# Designing a nanobody against a Corynebacterium pyocin knob domain-containing protein

Target sequence, possibly one domain of the protein: MGLRKISEPITTLEQGVDLDTITTTGVYHQNYNVNTSLDLNYPVTSAGLLEVHTPENGAMIYQRYTAFKSGNAFYRGRYMGKWYPWRKILTD

Starting nanobody, numbered sequentially rather than by an antibody scheme: QVQLVESGGGLVQAGGSLRLSCAASGSISSFYVMGWYRQAPGKQRELVAAINRLDTTEYADSVKGRFTLSRDNAKNTVYLQMNSLKPEDTAVYYCNVRSRTSYWGQGTQVTVSS

Predicted structure:
Amino acid sequence: MGLRKISEPITTLEQGVDLDTITTTGVYHQNYNVNTSLDLNYPVTSAGLLEVHTPENGAMIYQRYTAFKSGNAFYRGRYMGKWYPWRKILTD
Amino acid sequence: QVQLVESGGGLVQAGGSLRLSCAASGSISSFYVMGWYRQAPGKQRELVAAINRLDTTEYADSVKGRFTLSRDNAKNTVYLQMNSLKPEDTAVYYCNVRSRTSYWGQGTQVTVSS
Repeated sequence: MGLRKISEPITTLEQGVDLDTITTTGVYHQNYNVNTSLDLNYPVTSAGLLEVHTPENGAMIYQRYTAFKSGNAFYRGRYMGKWYPWRKILTD
Repeated sequence: QVQLVESGGGLVQAGGSLRLSCAASGSISSFYVMGWYRQAPGKQRELVAAINRLDTTEYADSVKGRFTLSRDNAKNTVYLQMNSLKPEDTAVYYCNVRSRTSYWGQGTQVTVSS
């Protein structure tokens, strides 16, 4: 592997996709600010990278969102079928 | 079991201002997202303005620069300041707060005459 590792394909998040529906382990990219919305359960209205991890049975789902421009990162979980609010990962 | 009481709607001339208020019966600091939607006759309900617990705000393109969303956690109230109103802003405005359950107000009419 060279200096850039490609370990998983990155799925493009299309317009209108609600992040509550992204429950499969993987890496997803939203390319455009205009496709982000609080109605679509984004933590911010900025393009970015979504990482999703889930145990085998799907009882818990972990999401992390990194906003492309700022580098700010946010996380939330779904436990027993219900999402908890996004929290910001504080730096400094 | 959250009740929302909307106020501040009415009739106003184009270029005028209105301030909508939405008082919640419980603490608004517990909601993940809160804001305002509107629905004009024959149109789908659309997002006007929203804010989440991280203070990220979102405005519909048609209202950016004219409308301002704010909140007062001590009074459990969400506000929408509407300036430079246009006839196209005529609609029923609905307060919405959301956690795991979504709560809606009954709506307040805003009518902007030319």

Every structure and binding outcome here comes from computation, not from experiment.

## 1. Positions 54 and 102

The nanobody receives isoleucine in place of Leu54, a CDR2 residue lying against target Phe74 and Arg87, and arginine in place of Ser102, which has no lasting contact from CDR3. Relative to the starting design, these swaps make it a better predicted binder, and the mutant becomes the parent.

Ile54 additionally reaches target Pro43 and Trp86, while Arg102 forms a salt bridge with target Asp39. Binder Tyr32 gains a hydrogen bond to the backbone of target Trp83, although Tyr37, Glu58 and Arg100 give up some contacts. Hydrophobic packing, charge pairing or both could explain the gain.

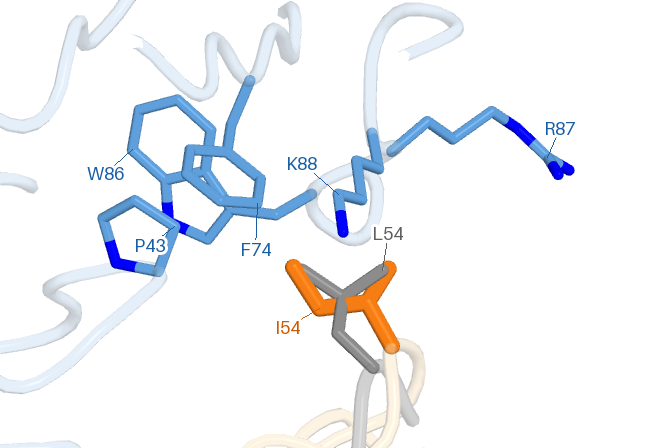
Isoleucine in place of Leu54 near target Pro43, Phe74, Trp86 and Arg87, with the old side chain gray, the new one orange and target residues blue. Each close-up shows one of several predicted models, with close polar atoms joined by dashes; some don't hold up in repeat predictions, and the text doesn't count them.

## 2. Positions 56 and 102

Valine goes in place of Thr56, a CDR2 residue that touches target Leu38 and Val44 and hydrogen-bonds to the Pro43 backbone. Serine in place of Arg102 removes the partner of target Asp39. Predicted affinity goes down sharply, and the parent stays.

No reliable binding pose emerges. Valine has threonine's shape without its hydroxyl, so losing a hydrogen bond and a salt bridge together is a plausible cause.

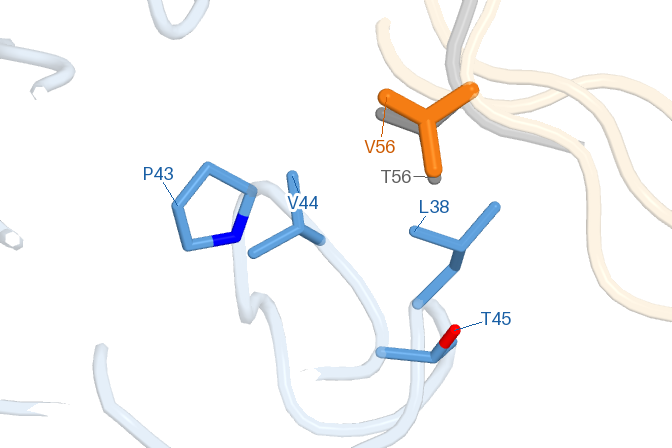
Valine in place of Thr56, with target Leu38, Pro43 and Val44.

## 3. Positions 33 and 54

This mutant has isoleucine in place of Val33, which meets target Leu38 from CDR1, and leucine in place of Ile54, which rests on target Pro43, Phe74, Trp86 and Arg87. Following these swaps, the nanobody is expected to bind less tightly, so neither is kept.

Both new residues touch the same partners as before, and the contacts leave the loss unexplained.

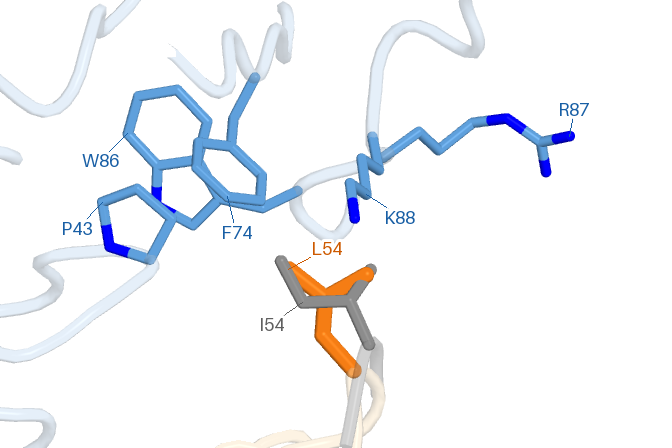
Leucine in place of Ile54, with target Pro43, Phe74, Trp86 and Arg87.

## 4. Positions 53 and 98

Proline goes in place of CDR2's Arg53, which lies on target Pro85, and glycine in place of CDR3's Arg98, which grazes target Leu38, Asp39 and Asn41. When binding is modelled, the pair hurts it badly and is discarded.

The mutant cannot be placed with confidence. Proline restricts the backbone and glycine loosens it, so either loop may change shape.

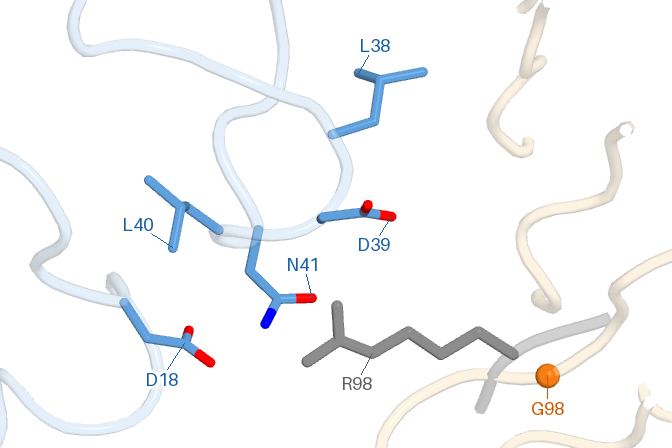
Glycine in place of Arg98, with target Leu38, Asp39 and Asn41.

## 5. Positions 52 and 100

Methionine goes in place of Asn52, a CDR2 residue that touches target Leu38 and hydrogen-bonds to the Pro43 backbone. Histidine goes in place of Arg100, which leans on target Lys82 from CDR3. Relative to the parent, this makes a much poorer predicted binder, and it is dropped.

The pose becomes uncertain. Methionine cannot donate asparagine's side-chain hydrogen bond, which may contribute.

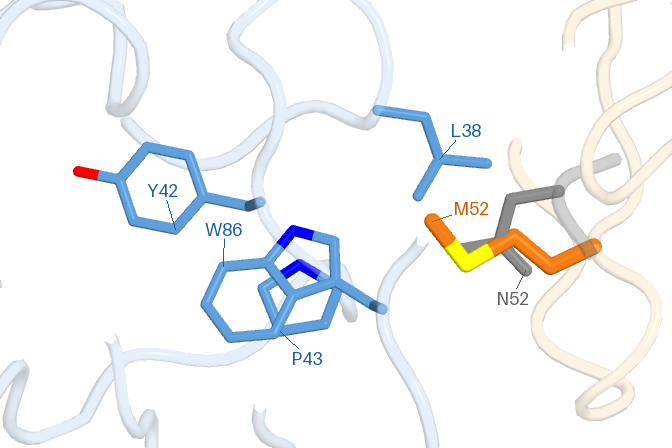
Methionine in place of Asn52, with target Leu38, Tyr42 and Pro43.

## 6. Positions 56 and 98

The swaps are leucine in place of Thr56, beside target Leu38, Pro43 and Val44, and glutamine in place of Arg98, which brushes target Leu38, Asp39 and Asn41. Predicted affinity falls steeply, leaving the parent unchanged.

No dependable complex is found. Leucine adds bulk and lacks a hydroxyl, while glutamine removes positive charge near target Asp39; either could be responsible.

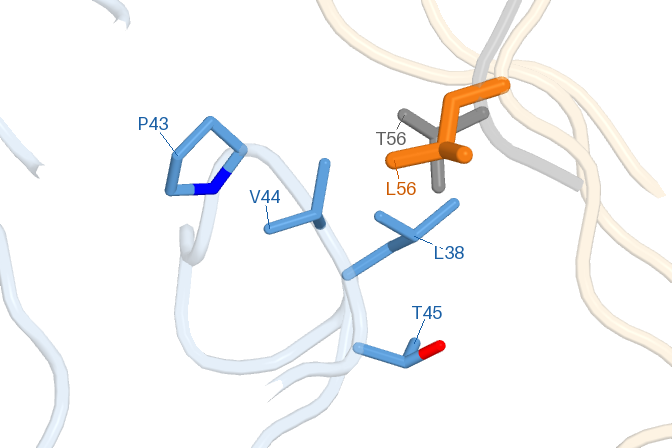
Leucine in place of Thr56, overlaid on the parent's pose, with target Leu38, Pro43 and Val44.

## 7. Positions 53 and 102

Here we put tyrosine in place of Arg53, next to target Pro85, and proline in place of Arg102, the partner of target Asp39. The nanobody is then predicted to bind less tightly, and the parent is retained.

Tyr53 touches target Pro85 and Arg87, and binder Phe31 also reaches Pro85. However, Pro102 makes no stable contact, and binder Tyr32 loses its hold on target Trp83 and Pro85. The added packing apparently fails to repay these losses.

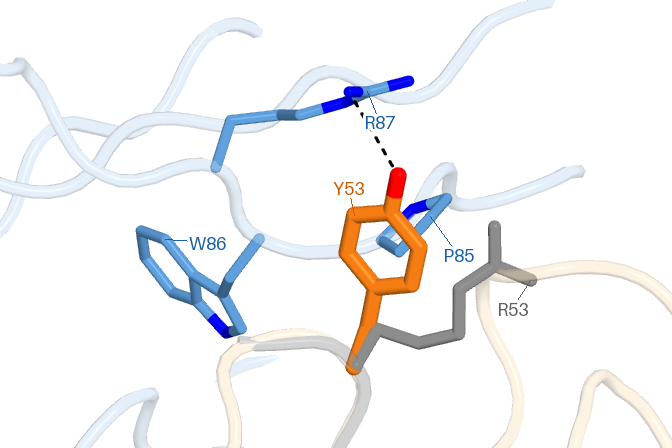
Tyrosine in place of Arg53, with target Pro85, Trp86 and Arg87.

## 8. Positions 54 and 56

Valine goes in place of Ile54, which contacts target Pro43, Phe74, Trp86 and Arg87, and leucine in place of Thr56, which bonds to the target's Pro43 backbone. In the calculation, these swaps hurt binding severely and are set aside.

There is no trustworthy pose. Leu56 is shared with mutant 6, which casts suspicion on it, though the shorter Val54 may also pack less well.

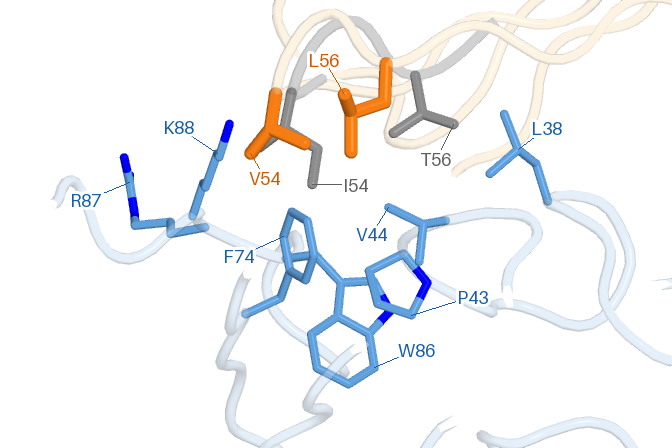
Valine in place of Ile54 and leucine in place of Thr56, with target Pro43, Val44, Phe74 and Trp86.

## 9. Positions 98 and 102

CDR3 takes leucine in place of Arg98, lightly touching target Leu38, Asp39 and Asn41, and phenylalanine in place of Arg102, paired with Asp39. Compared with the parent, the swaps make a far poorer predicted binder and are not kept.

The modelled placement is unreliable. Hydrophobic side chains probably make poor neighbors for the target's Asp39 carboxylate.

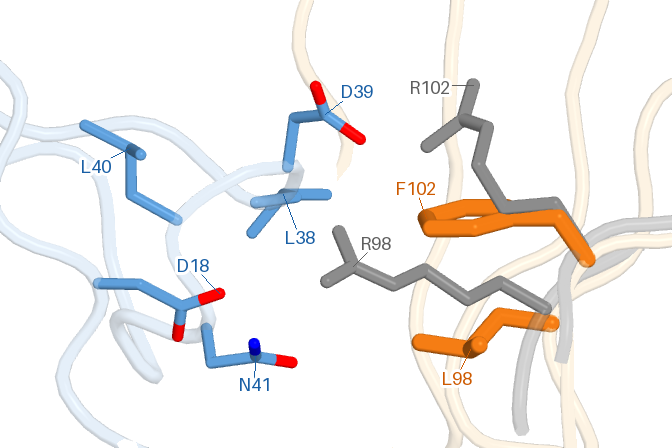
Leucine in place of Arg98 and phenylalanine in place of Arg102, overlaid on the parent's pose, with target Leu38, Asp39 and Asn41.

## 10. Positions 30 and 100

Asparagine goes in place of Ser30, a CDR1 residue without a regular target partner, and isoleucine in place of Arg100, which touches target Lys82. Predicted affinity stays about the same, so the parent continues.

Asn30 remains unengaged, and Ile100 still meets target Lys82. Arginine's charge seems unnecessary at position 100.

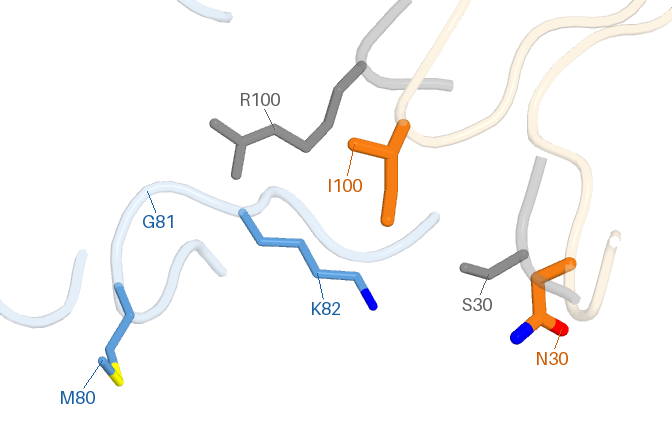
Isoleucine in place of Arg100 and asparagine in place of Ser30, with target Met80, Gly81 and Lys82.

## 11. Positions 99 and 100

This mutant carries aspartate in place of Ser99, which makes no persistent contact from CDR3, and glycine in place of Arg100, beside target Lys82. Following these swaps, it is expected to bind more tightly and becomes the parent.

Asp99 only grazes target Lys82 and Trp83, and Gly100 grazes Trp83. Elsewhere, binder Tyr37 regains packing against target Asp39, Glu58 recovers a hydrogen bond to target Ser37, and Ala50 meets target Leu38. A more negative loop may suit Lys82, or the nanobody may simply seat better.

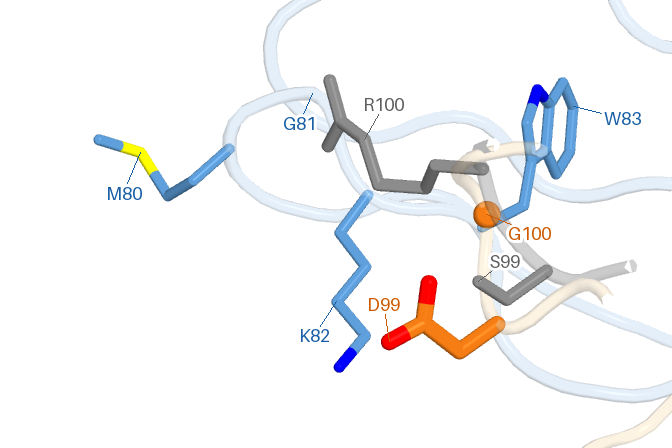
Glycine in place of Arg100 and aspartate in place of Ser99, with target Lys82 and Trp83.

## 12. Positions 58 and 98

Leucine goes in place of CDR2's Glu58, which hydrogen-bonds to target Ser37 and the Leu38 backbone and also touches Thr45. Methionine goes in place of Arg98, now bonded to the backbone of target Leu38 and Asp39. Modelled binding suffers greatly, and the parent stands.

No convincing pose remains, probably because neither nonpolar side chain can reproduce those hydrogen bonds.

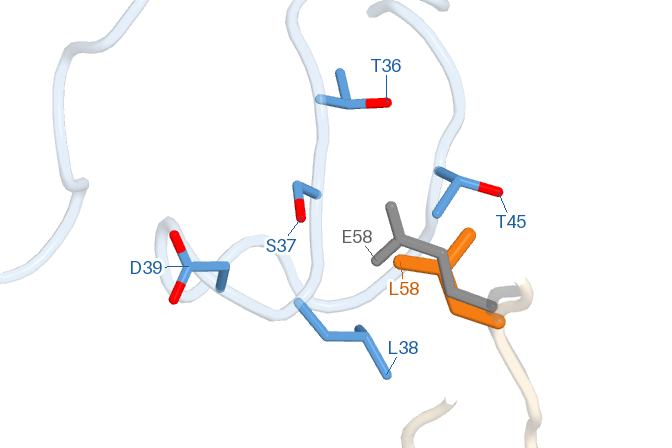
Leucine in place of Glu58, overlaid on the parent's pose, with target Ser37, Leu38 and Thr45.

## 13. Positions 58 and 99

Serine goes in place of Glu58, which contacts target Ser37, Leu38 and Thr45, and arginine in place of Asp99, just within reach of target Lys82 and Trp83. Against the parent, this makes a much poorer predicted binder, and it is abandoned.

The binding geometry is uncertain. Serine may be too short to replace glutamate, and arginine may repel target Lys82.

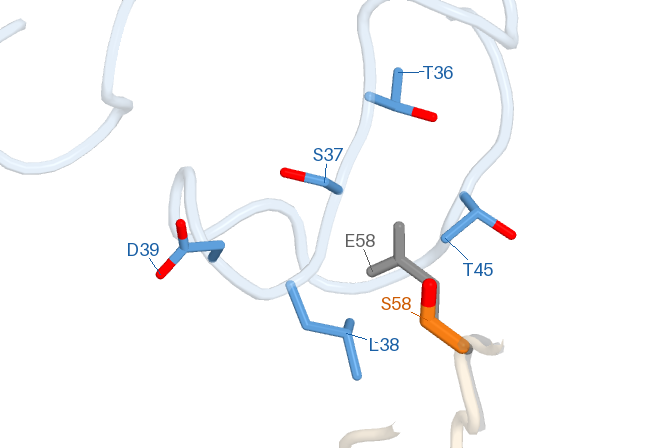
Serine in place of Glu58, with target Ser37, Leu38 and Thr45.

## 14. Positions 52 and 58

The swaps are arginine in place of Asn52, beside target Leu38 and Pro43, and glutamine in place of Glu58, bonded to target Ser37 and Leu38. Predicted affinity drops a long way, so the parent remains.

Gln58 preserves glutamate's contacts. Arg52 keeps the bond to the target's Pro43 backbone and extends to Phe74, but binder Ile54 loses target Phe74, Trp86 and Arg87. The long arginine may crowd its neighbor out, although the lost charge at 58 could matter too.

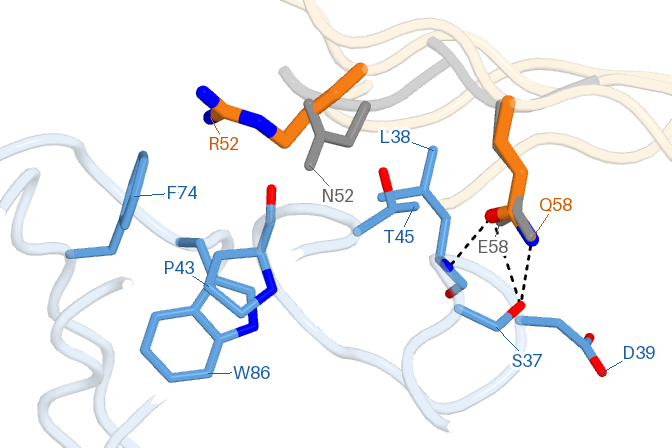
Glutamine in place of Glu58 and arginine in place of Asn52, with target Ser37, Leu38, Pro43 and Phe74.

## 15. Positions 34 and 55

Valine goes in place of Met34 in CDR1, and glycine in place of Asp55 in CDR2; neither old residue holds a target contact. With these swaps, the nanobody is predicted to bind more tightly, and it becomes the parent.

Neither new residue engages the target, and binder Ile54 even loses target Arg87, so contacts do not explain the gain. Glycine might ease the CDR2 turn, or valine might alter internal packing.

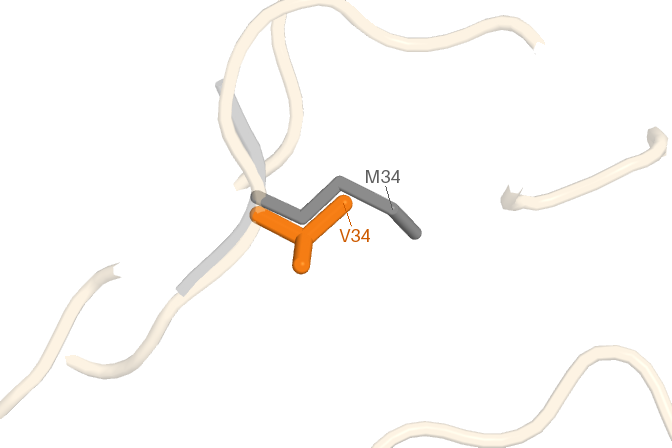
Valine in place of Met34, with no target residue close enough to draw.

## 16. Positions 52 and 100

Aspartate goes in place of Asn52, which touches target Leu38 and bonds to the Pro43 backbone, and proline in place of Gly100, which skims target Trp83. The pair hurts computed binding heavily and is rejected.

No credible pose is obtained. Aspartate matches asparagine in size but cannot donate a hydrogen bond to a backbone carbonyl, and proline may distort CDR3.

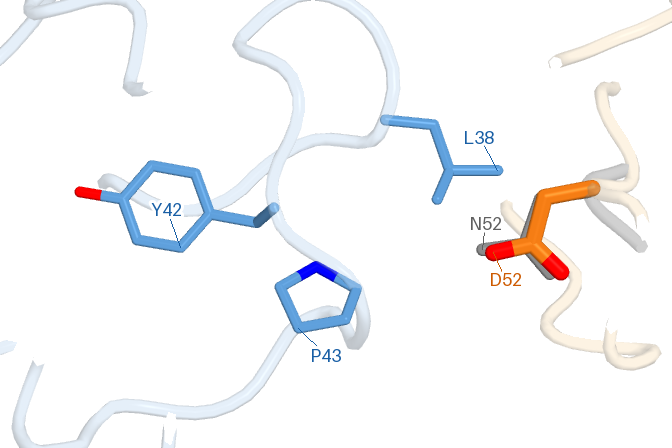
Aspartate in place of Asn52, with target Leu38, Tyr42 and Pro43.

## 17. Positions 32 and 56

Valine goes in place of CDR1's Tyr32, which bonds to the target's Trp83 backbone and lies against Tyr84 and Pro85. Valine also goes in place of Thr56, beside target Leu38, Pro43 and Val44. Relative to the parent, this makes a poorer predicted binder, which is not kept.

Val32 retains only target Pro85, and Val56 only target Val44. Losing both hydroxyls and the aromatic ring likely outweighs a new salt bridge between binder Arg98 and target Asp39.

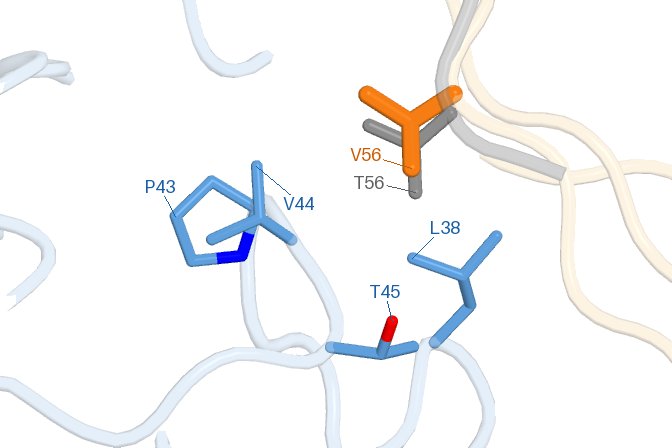
Valine in place of Thr56, with target Leu38, Pro43 and Val44.

## 18. Positions 56 and 58

We put serine in place of Thr56, which touches target Leu38 and Val44 and bonds to Pro43, and glutamine in place of Glu58, which bonds to target Ser37 and Leu38. Predicted affinity goes down, and the parent holds.

Ser56 loses only target Leu38, Gln58 keeps its partners, and binder Ile54 and Arg98 gain contacts. The contacts explain little, though threonine's methyl group or glutamate's charge may matter.

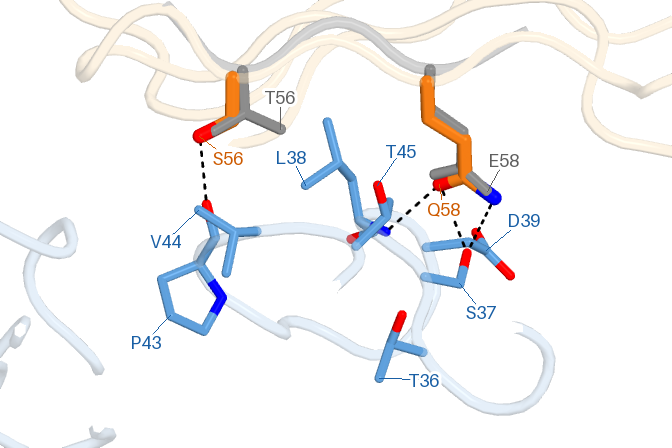
Glutamine in place of Glu58 and serine in place of Thr56, with target Ser37, Leu38, Pro43 and Val44.

## 19. Positions 54 and 102

Leucine goes in place of Ile54, now resting on target Phe74 and Trp86, and serine in place of Arg102, which forms a salt bridge and a backbone hydrogen bond with target Asp39. Following these reversions, the nanobody is expected to bind less tightly, and the parent is kept.

Leu54 adds target Pro43, Arg87 and Lys88 to its partners, while Ser102 lets go of the target. The broader packing apparently cannot make up for losing Asp39.

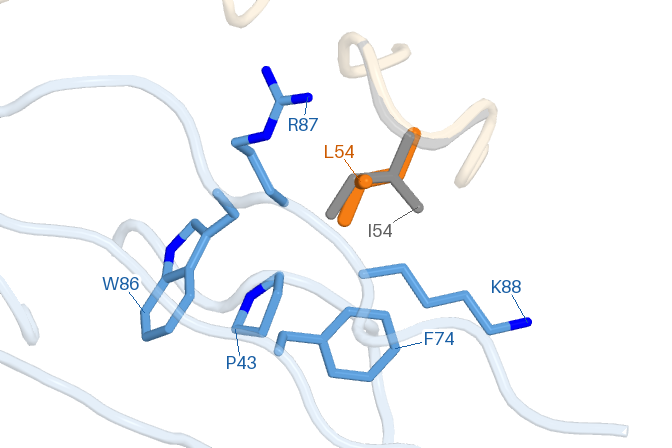
Leucine in place of Ile54, with target Pro43, Phe74, Trp86, Arg87 and Lys88.

## What this target wants from a binder

The best design is mutant 15, carrying Val34, Ile54, Gly55, Asp99, Gly100 and Arg102. Its interface is confidently modelled, and its predicted binding is far better than the starting nanobody's.

Final sequence: QVQLVESGGGLVQAGGSLRLSCAASGSISSFYVVGWYRQAPGKQRELVAAINRIGTTEYADSVKGRFTLSRDNAKNTVYLQMNSLKPEDTAVYYCNVRDGTRYWGQGTQVTVSS

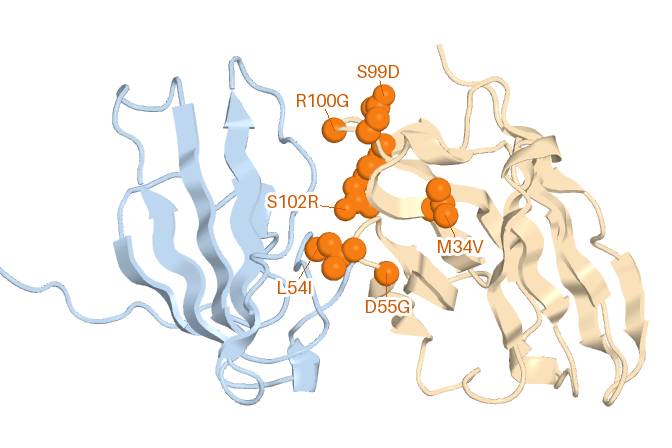
The final complex, with the target pale blue, the nanobody pale orange and side chains that differ from the start as orange spheres.

Because every mutant combines swaps, preferences at individual positions are inferences. The predictions favor precise polar contacts along the target loop from Ser37 to Thr45. In the binder, that means a compact hydrogen-bond donor at 52 and threonine at 56, both reaching the target's Pro43 backbone, and glutamate at 58 for target Ser37 and Leu38. Binder Arg98 bonds to target Leu38 and Asn41, while Arg102 and framework Tyr37 engage target Asp39.

They also favor hydrophobic packing alongside these bonds: binder Ile54 against target Phe74 and Trp86, Ala50 against target Leu38, and Tyr32 against target Tyr84 and Pro85, with its bond to the Trp83 backbone. Away from the main contacts, valine at 34 with glycine at 55, and aspartate at 99 with glycine at 100, are favored as pairs.

The changes to avoid, on these predictions, are bulky residues at 52 or 56, loss of the hydrogen-bonding groups at 32, 52, 56 or 58, and removal of the arginines near target Asp39. Even conservative swaps that preserve or add contacts can lower predicted affinity.